# A minibinder on the β-sheet of a phage major capsid protein

The surface covered by the binder was built mostly from β-strands. It included the target's hydrophobic I34 and V36, the stretch from P63 to L67, a loop from V68 to D72, and a long strand running from V73 to E83, just before the terminal W84. The target was a major capsid protein, or possibly one domain of it, from an unclassified Caudoviricetes phage.

Target sequence: MEYNNIYEKIDAVYQKSIIKINTATTHSIVRPDILVISEDVWKELLDYHRRVGNILRTFKGIPISVLVNGTDVIKFANYKVEEW

Starting sequence of the 93-residue minibinder: SDDDPGTRRFRITVLLPDDNGRKLIIDANVVIKSPGDVTIDITDIFIGKDGSIEITTETFDVSLPEDVVNSPEGLVIAVLQLSSSAIDEFNRN

A model of the two together, with the target as the first chain:
């Protein structure tokens, strides 16, 4: 346990999940599309932010999917969408 | 006729950046009668590359905010949130 709070714990995973592009002319970040966390992590994050009843849940603008099963899950992922 | 009003059909492919190149594929039909009357029918779930996991399809009747139903991203997030058991199984394997 090397983090002061759940936000820092998720942020550490976030920093490992992004791709930083730093050139002489370009500074940008490629971000994951979704954050997948377990319900225990989600409850800790809500307590940290003191938020109630948010319809869209995000971390640094990244949508959150909350697992009903699982413990201490923090994963970032990408997705593609095809519609027909 | 009764076909098509408000039906959106999605295939969502989830890629974990450092997990053996496995992917999770979720097929869903979303029928929007109104923001308070949305049916999300998850019709197929597949895990590719190293194995197949058959996951029971489910139908959900939900109420979603108007800005969510008017946003393709909002609908995709709703499908992903309702697919949490499939994502949990994907994470375990």
């Amino acid at each position: 346990m090397e983090y002061n709070n759940i936000y820092e714990k998720i942020d550490a995973v976030y920093q490992k999940s992004i791709i930083k592009i730093n050139t002489a002319t370009t500074h940008s970040i490629v971000r994951p599309d979704i954050l997948v966390i377990s319900e225990d992590v989600w409850k800790e994050l809500l307590d940290y932010h003191r938020r109630v009843g948010n319809i869209l849940r995000t971390f640094k603008g990244i949508p959150i999917s909350v697992l009903v099963n699982g413990t201490d899950v923090i994963k970032f992922a990408n997705y593609k969408v095809e519609e027909w | 006729s009764d076909d098509d009003p408000g039906t959106r059909r999605f295939r969502i492919t989830v890629l974990l950046p450092d997990d053996n190149g496995r992917k999770l594929i979720i097929d869903a039909n979303v029928v929007i009668k109104s923001p308070g009357d949305v049916t999300i029918d998850i019709t197929d779930i597949f895990i590719g590359k190293d194995g197949s996991i058959e996951i029971t399809t489910e139908t959900f009747d939900v109420s979603l905010p108007e800005d969510v139903v008017n946003s393709p991203e909002g609908l995709v997030i709703a499908v992903l949130q309702l697919s949490s058991s499939a994502i949990d199984e994907f994470n375990r394997n």

All structures and binding effects described here were inferred by computation, and none was observed in an experiment. Each round altered the best design so far and was judged against it.

## The binder's second helix and fourth strand

Round 1 combined T59S, in the binder's fourth strand, with P72H, in its second helix. Neither old residue had assignable contacts, because the starting design could not be placed reliably on the target. By the model, the variant was more likely to bind, and both substitutions were kept. H72 rested against target V81, while S59 made no consistent contact. Histidine may have supplied a useful packing surface, and removing proline may have eased the helix, but the two substitutions were never tested apart.

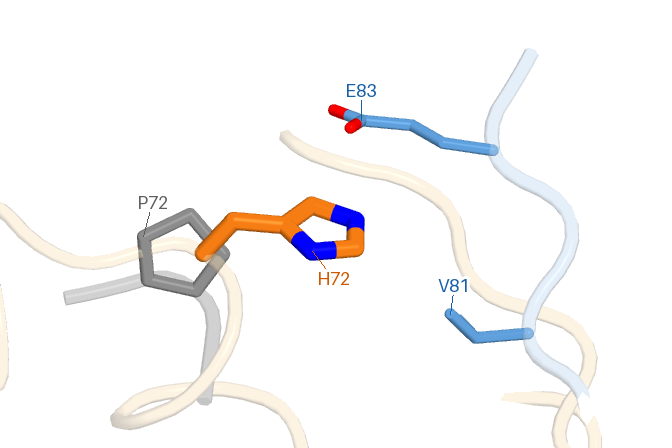
P72H near target V81 and E83, with the old side chain in gray, the new one in orange and target residues in blue. The close-ups each come from a single predicted structure, whose polar contacts are dashed; a bond that most other predictions lack is treated as absent in the text.

Round 2 tried E73N in the same helix, where the glutamate only grazed target Y79. The model rated this design less likely to bind, and E73 stayed. No dependable pose emerged. So faint a contact hardly explained the loss, although asparagine is generally less suited to a helix than glutamate.

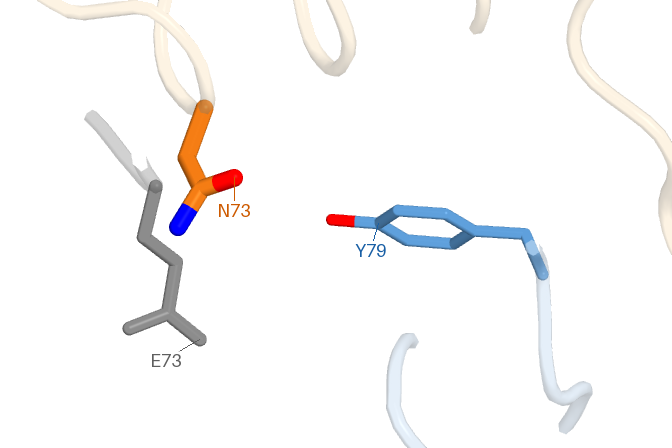
E73N beside target Y79.

In round 3, L80A shortened a binder leucine that lay against target I34 and Y79. Binding became far less likely, by the model, so the leucine was retained. The variant had no clear placement, probably because alanine's methyl group could not cover the hydrophobic patch that leucine had reached.

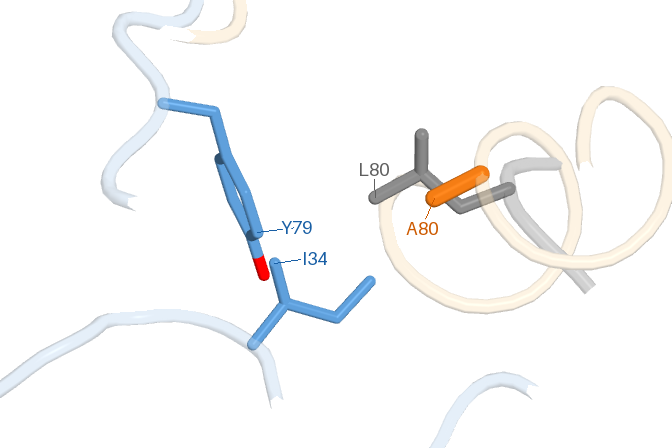
L80A with target I34 and Y79.

## The target's terminus and the stretch around P63

Round 4 made R9A in the binder's first strand. R9 had formed a backbone hydrogen bond with target W84 and also packed against it. The model judged the variant much less likely to bind, and it was discarded. Its position on the target became uncertain. Since alanine can make the same backbone bond, the loss pointed to the arginine side chain, which offered a long surface to the tryptophan and a positive charge near an acidic stretch of the target.

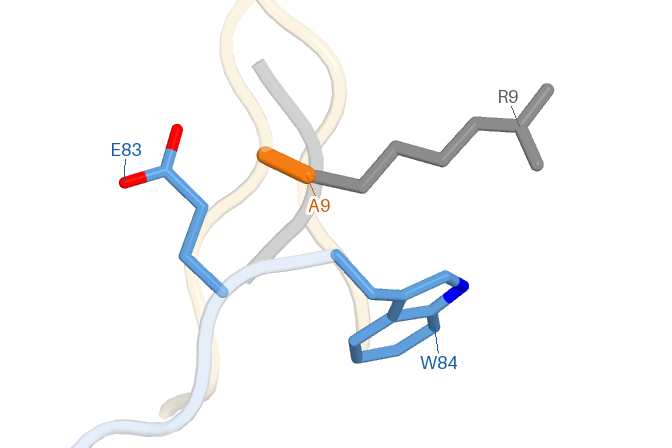
R9A near target E83 and W84, with the variant laid onto the earlier design's pose.

Round 5 introduced I77K in the second helix, replacing an isoleucine that touched target P63. This design was far more likely to bind, by the model, and became the best design so far. K77 packed against target I34 and S65 and hydrogen-bonded to the backbone of target I64. Lysine plausibly suited the site because its hydrocarbon stem could lie on nonpolar surface while its amino group reached a backbone carbonyl.

The binder also shifted on the target. In its first strand, I12 moved from target Y79 to V81, V14 took up Y79, and L16 reached target K75. Binder R8 and R11 gave up their packing against target E83 and W84, respectively. The predicted gain may therefore have reflected the whole new arrangement.

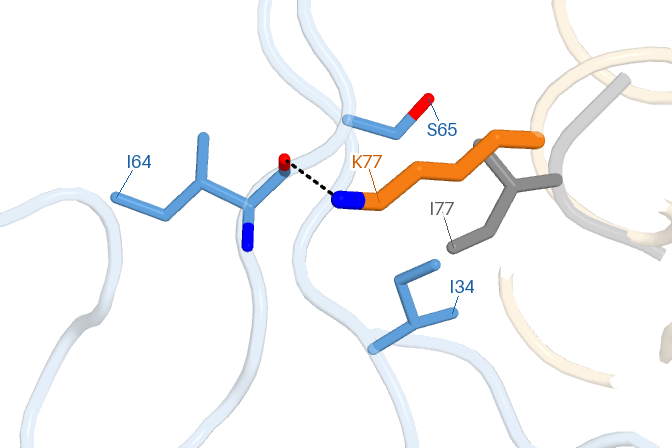
I77K with target I34, I64 and S65, showing the old binder laid onto the new pose.

## The helix over target K75, L67 and I34

Round 6 placed F90E near the end of the binder's helix, where the phenylalanine had leaned on target K75. The model found binding much less likely, and F90 was kept. E90 found no lasting partner, and the binder moved. Its V14 left target Y79 for I34 and its L16 lost target K75 and A77, while R11 and I12 returned to target W84 and Y79. A nearby lysine was thus no guarantee of a salt bridge. The aromatic ring had probably been useful as a cover for the lysine's hydrocarbon stem.

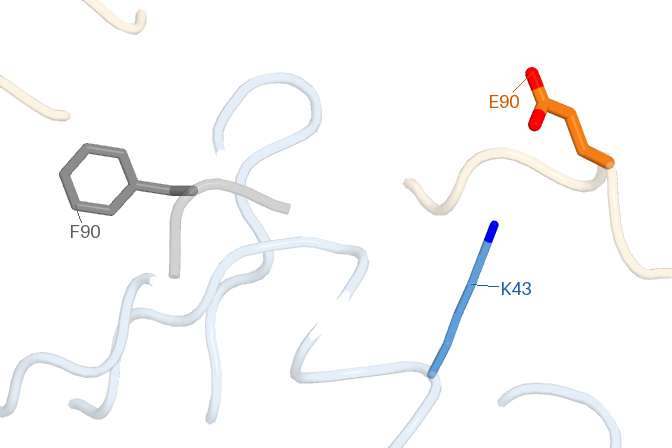
F90E and target K43, showing the old binder laid onto the new pose.

Round 7 examined I87Y, a helical turn away, at a binder isoleucine that packed against target L67. By the model, this variant was far less likely to bind, and it was set aside. Y87 held no steady contact with the target, and the first strand exchanged partners just as in round 6. The longer, polar-tipped tyrosine apparently could not reproduce the compact fit of isoleucine against leucine.

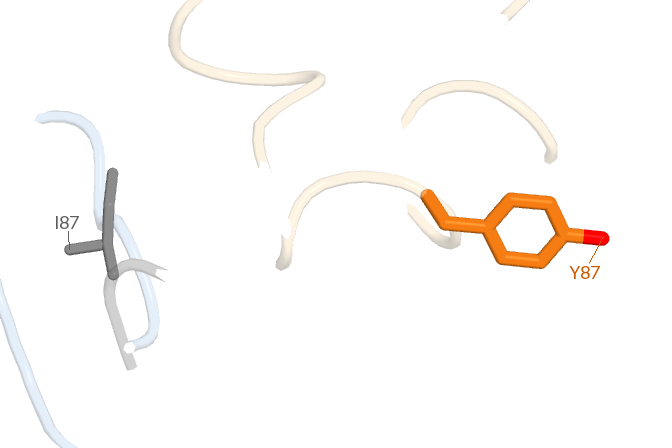
I87Y, showing the old binder laid onto the new pose, with no target residue close enough to be drawn.

Round 8 returned to binder position 80 with L80W. In the current pose, the leucine sat on target I34 and V36. The modelled likelihood of binding fell sharply, so leucine again remained. The tryptophan variant could not be positioned with confidence. Together with L80A, this suggested a site selective for size, which alanine underfilled and tryptophan crowded.

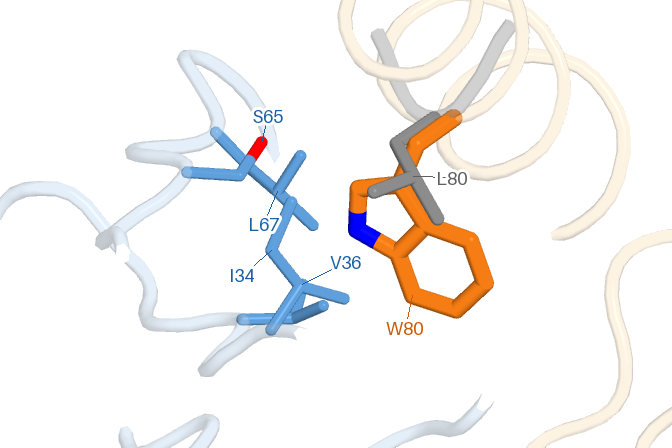
L80W among target I34, V36, S65 and L67, with the variant laid onto the earlier design's pose.

## The paired strands

Round 9 tested F10N in the binder's first strand, where the phenylalanine packed against target V81 and E83. The model made this design much less likely to bind, and it was dropped. No reliable pose was found. Asparagine put a polar amide beside a valine and is also a poor strand former, either of which could have mattered.

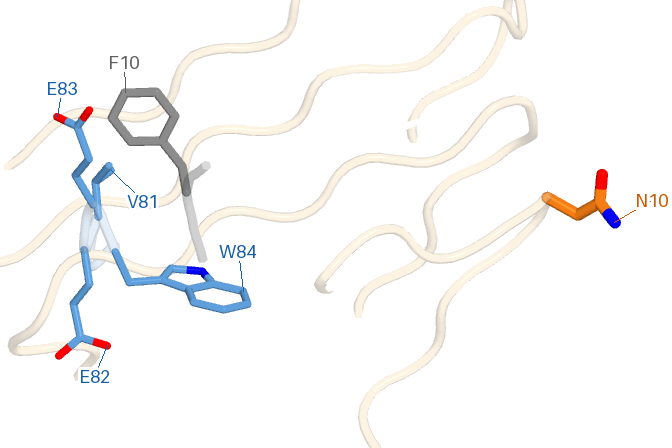
F10N beside target V81, E82, E83 and W84, with the variant laid onto the earlier design's pose.

Round 10 replaced the same phenylalanine through F10A. This variant was about as likely to bind, by the model, and the best design so far kept F10. A10 still touched target E83 but no longer V81. Elsewhere, binder R11 packed against target W84 and binder H72 hydrogen-bonded to target E83, perhaps compensating. The ring was evidently dispensable, so its removal alone could not account for the asparagine result.

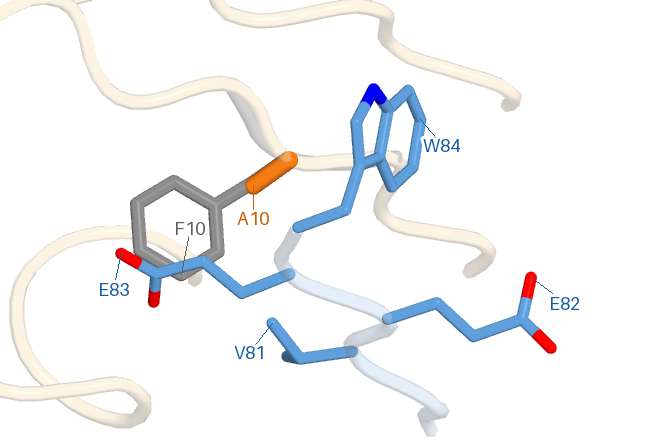
F10A beside target V81, E82, E83 and W84.

Round 11 paired R9F with T13D. Binder R9 had lain against target W84 and bonded to its backbone, while binder T13 had made a backbone hydrogen bond with target K80. The pair left the design far less likely to bind in the model's estimate, and neither was adopted. The placement became unreliable. Losing arginine may have hurt, as in round 4, and aspartate favors strands less than threonine does, but their effects could not be separated.

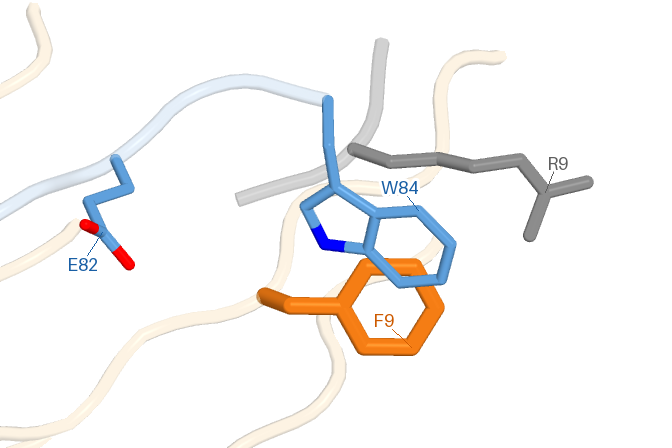
R9F near target E82 and W84, with the variant laid onto the earlier design's pose.

In round 12, I12E put a carboxylate where a binder isoleucine had packed against target V81. Binding was much less likely, according to the model, and I12 was retained. The variant lacked a well-defined pose. The likely cost was exchanging a hydrophobic, strand-favoring residue for a charge that would be difficult to bury.

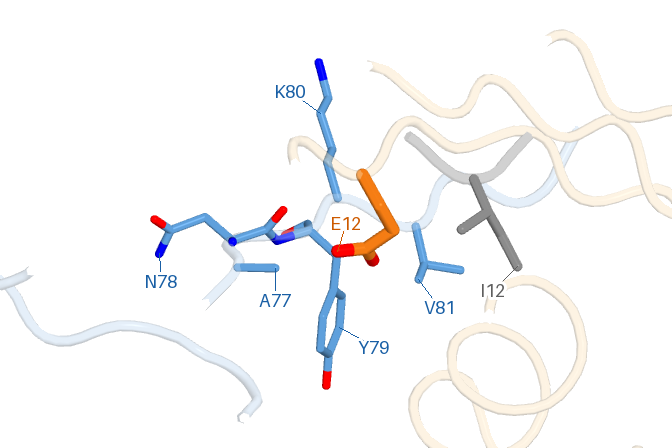
I12E along target A77, N78, Y79, K80 and V81, with the variant laid onto the earlier design's pose.

Round 13 combined F10M in the strand with V76A in the helix. Binder F10 had contacted target V81 and E83, and binder V76 had rested on target Y79. The model rated the combination far less likely to bind, and both were discarded. No convincing complex emerged. Reduced packing on Y79 was a plausible cause, but methionine at position 10 could equally have been responsible.

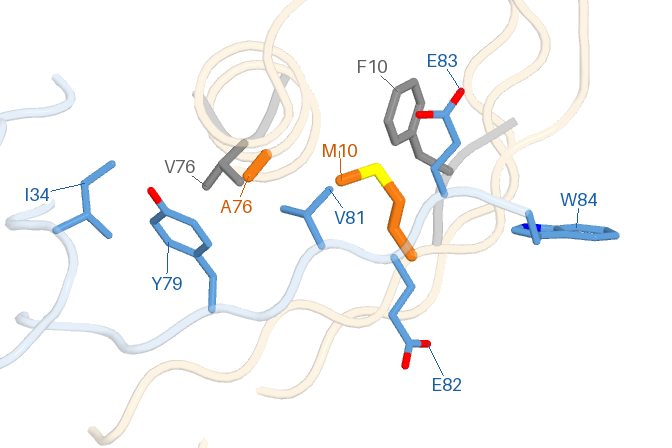
F10M and V76A with target I34, Y79, V81, E82, E83 and W84, the variant being laid onto the earlier design's pose.

Round 14 made R9D, reversing the charge of the binder residue that lay against target W84 and bonded to its backbone. By the model, the design was much less likely to bind, and arginine stayed. The pose was again unresolved. Aspartate was short and may have been repelled by target E82 and E83. Every replacement tried here had removed both length and positive charge, so either property might have been important.

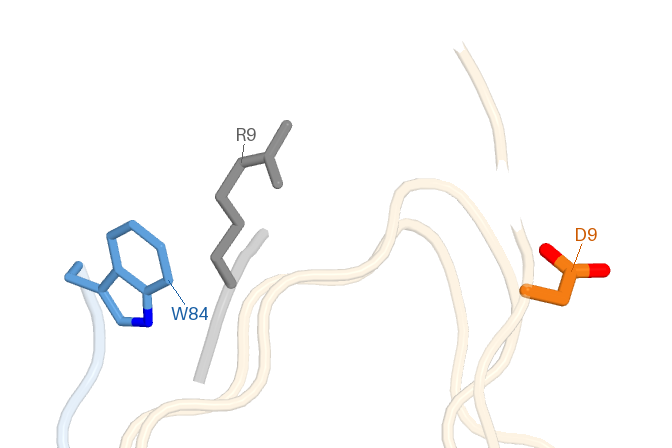
R9D beside target W84, with the variant laid onto the earlier design's pose.

Round 15 tried F10Y, adding a hydroxyl to the binder ring that touched target V81 and E83. The model considered binding far less likely, and phenylalanine was kept. The variant had no trustworthy placement. With alanine tolerated but asparagine and tyrosine disfavored, the position seemed to resist polar groups more than it needed bulk, though the contacts did not establish why.

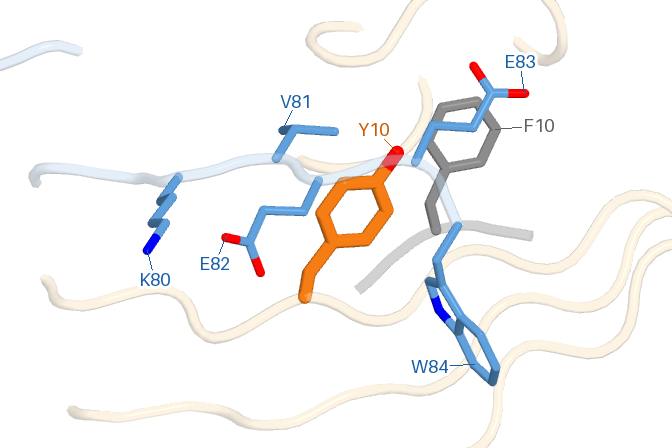
F10Y beside target K80, V81, E82, E83 and W84, with the variant laid onto the earlier design's pose.

## The helix beside the target's I64 to V68 backbone

Round 16 joined K77I with Q81I. Binder K77 had packed against target I34 and S65 and bonded to the backbone of I64. Binder Q81 had packed against target L67 and hydrogen-bonded to the backbones of V66 and V68. The variant was much less likely to bind, by the model, and was not carried forward. It could not be placed with confidence. Isoleucine side chains cannot make these hydrogen bonds, which probably left the target's backbone without partners. Reversing I77K may have been costly by itself, so the share due to Q81I remained unknown.

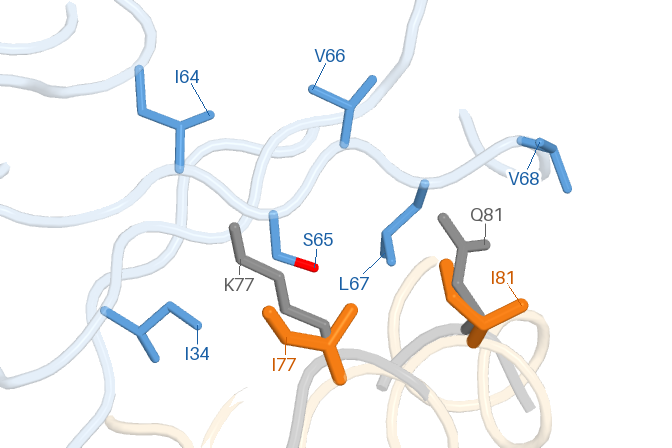
K77I and Q81I with target I34, I64, S65, V66, L67 and V68, the variant being laid onto the earlier design's pose.

## The whole interface

The best design overall came from round 5 and carried T59S, P72H and I77K. By the model, it was far more likely to bind than the starting design, and its interface was predicted with confidence.

Final sequence: SDDDPGTRRFRITVLLPDDNGRKLIIDANVVIKSPGDVTIDITDIFIGKDGSIEITTESFDVSLPEDVVNSHEGLVKAVLQLSSSAIDEFNRN

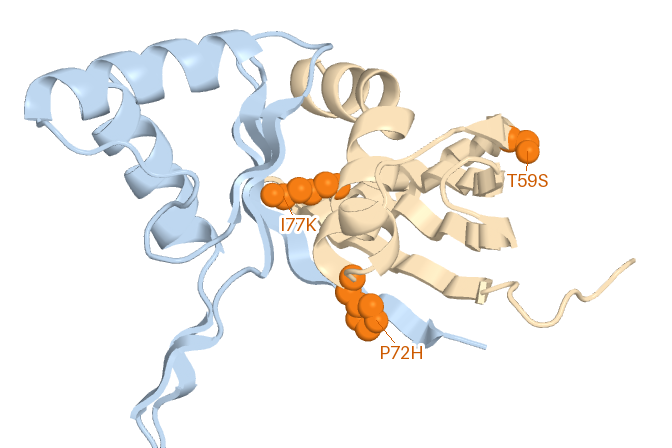
The final complex, with the target in pale blue, the binder in pale orange and the side chains that differ from the start as orange spheres.

The predictions favored a binder that extended the target's sheet, with binder R9, R11, T13 and L15 pairing through their backbones with target W84, E82, K80 and N78. Along that strand, they preferred arginine at position 9 beside W84, phenylalanine or alanine at 10, and hydrophobic I12 against V81. Salt bridges from binder R8 to target E83 and from binder D19 to target K16 flanked the pairing, although neither was tested by substitution.

On the binder's helix, the predictions favored medium-sized aliphatic residues, with L80 over target I34 and V36 and I87 over target L67, along with aromatic F90 against target K75. They also favored long side chains with polar tips, K77 and probably Q81, where the backbone from target I64 to V68 was within reach. The changes to avoid, by the model, were shrinking or enlarging L80, tyrosine at 87, asparagine at 73, asparagine or tyrosine at 10, alanine at 9, and acidic residues at 9, 12 or 90.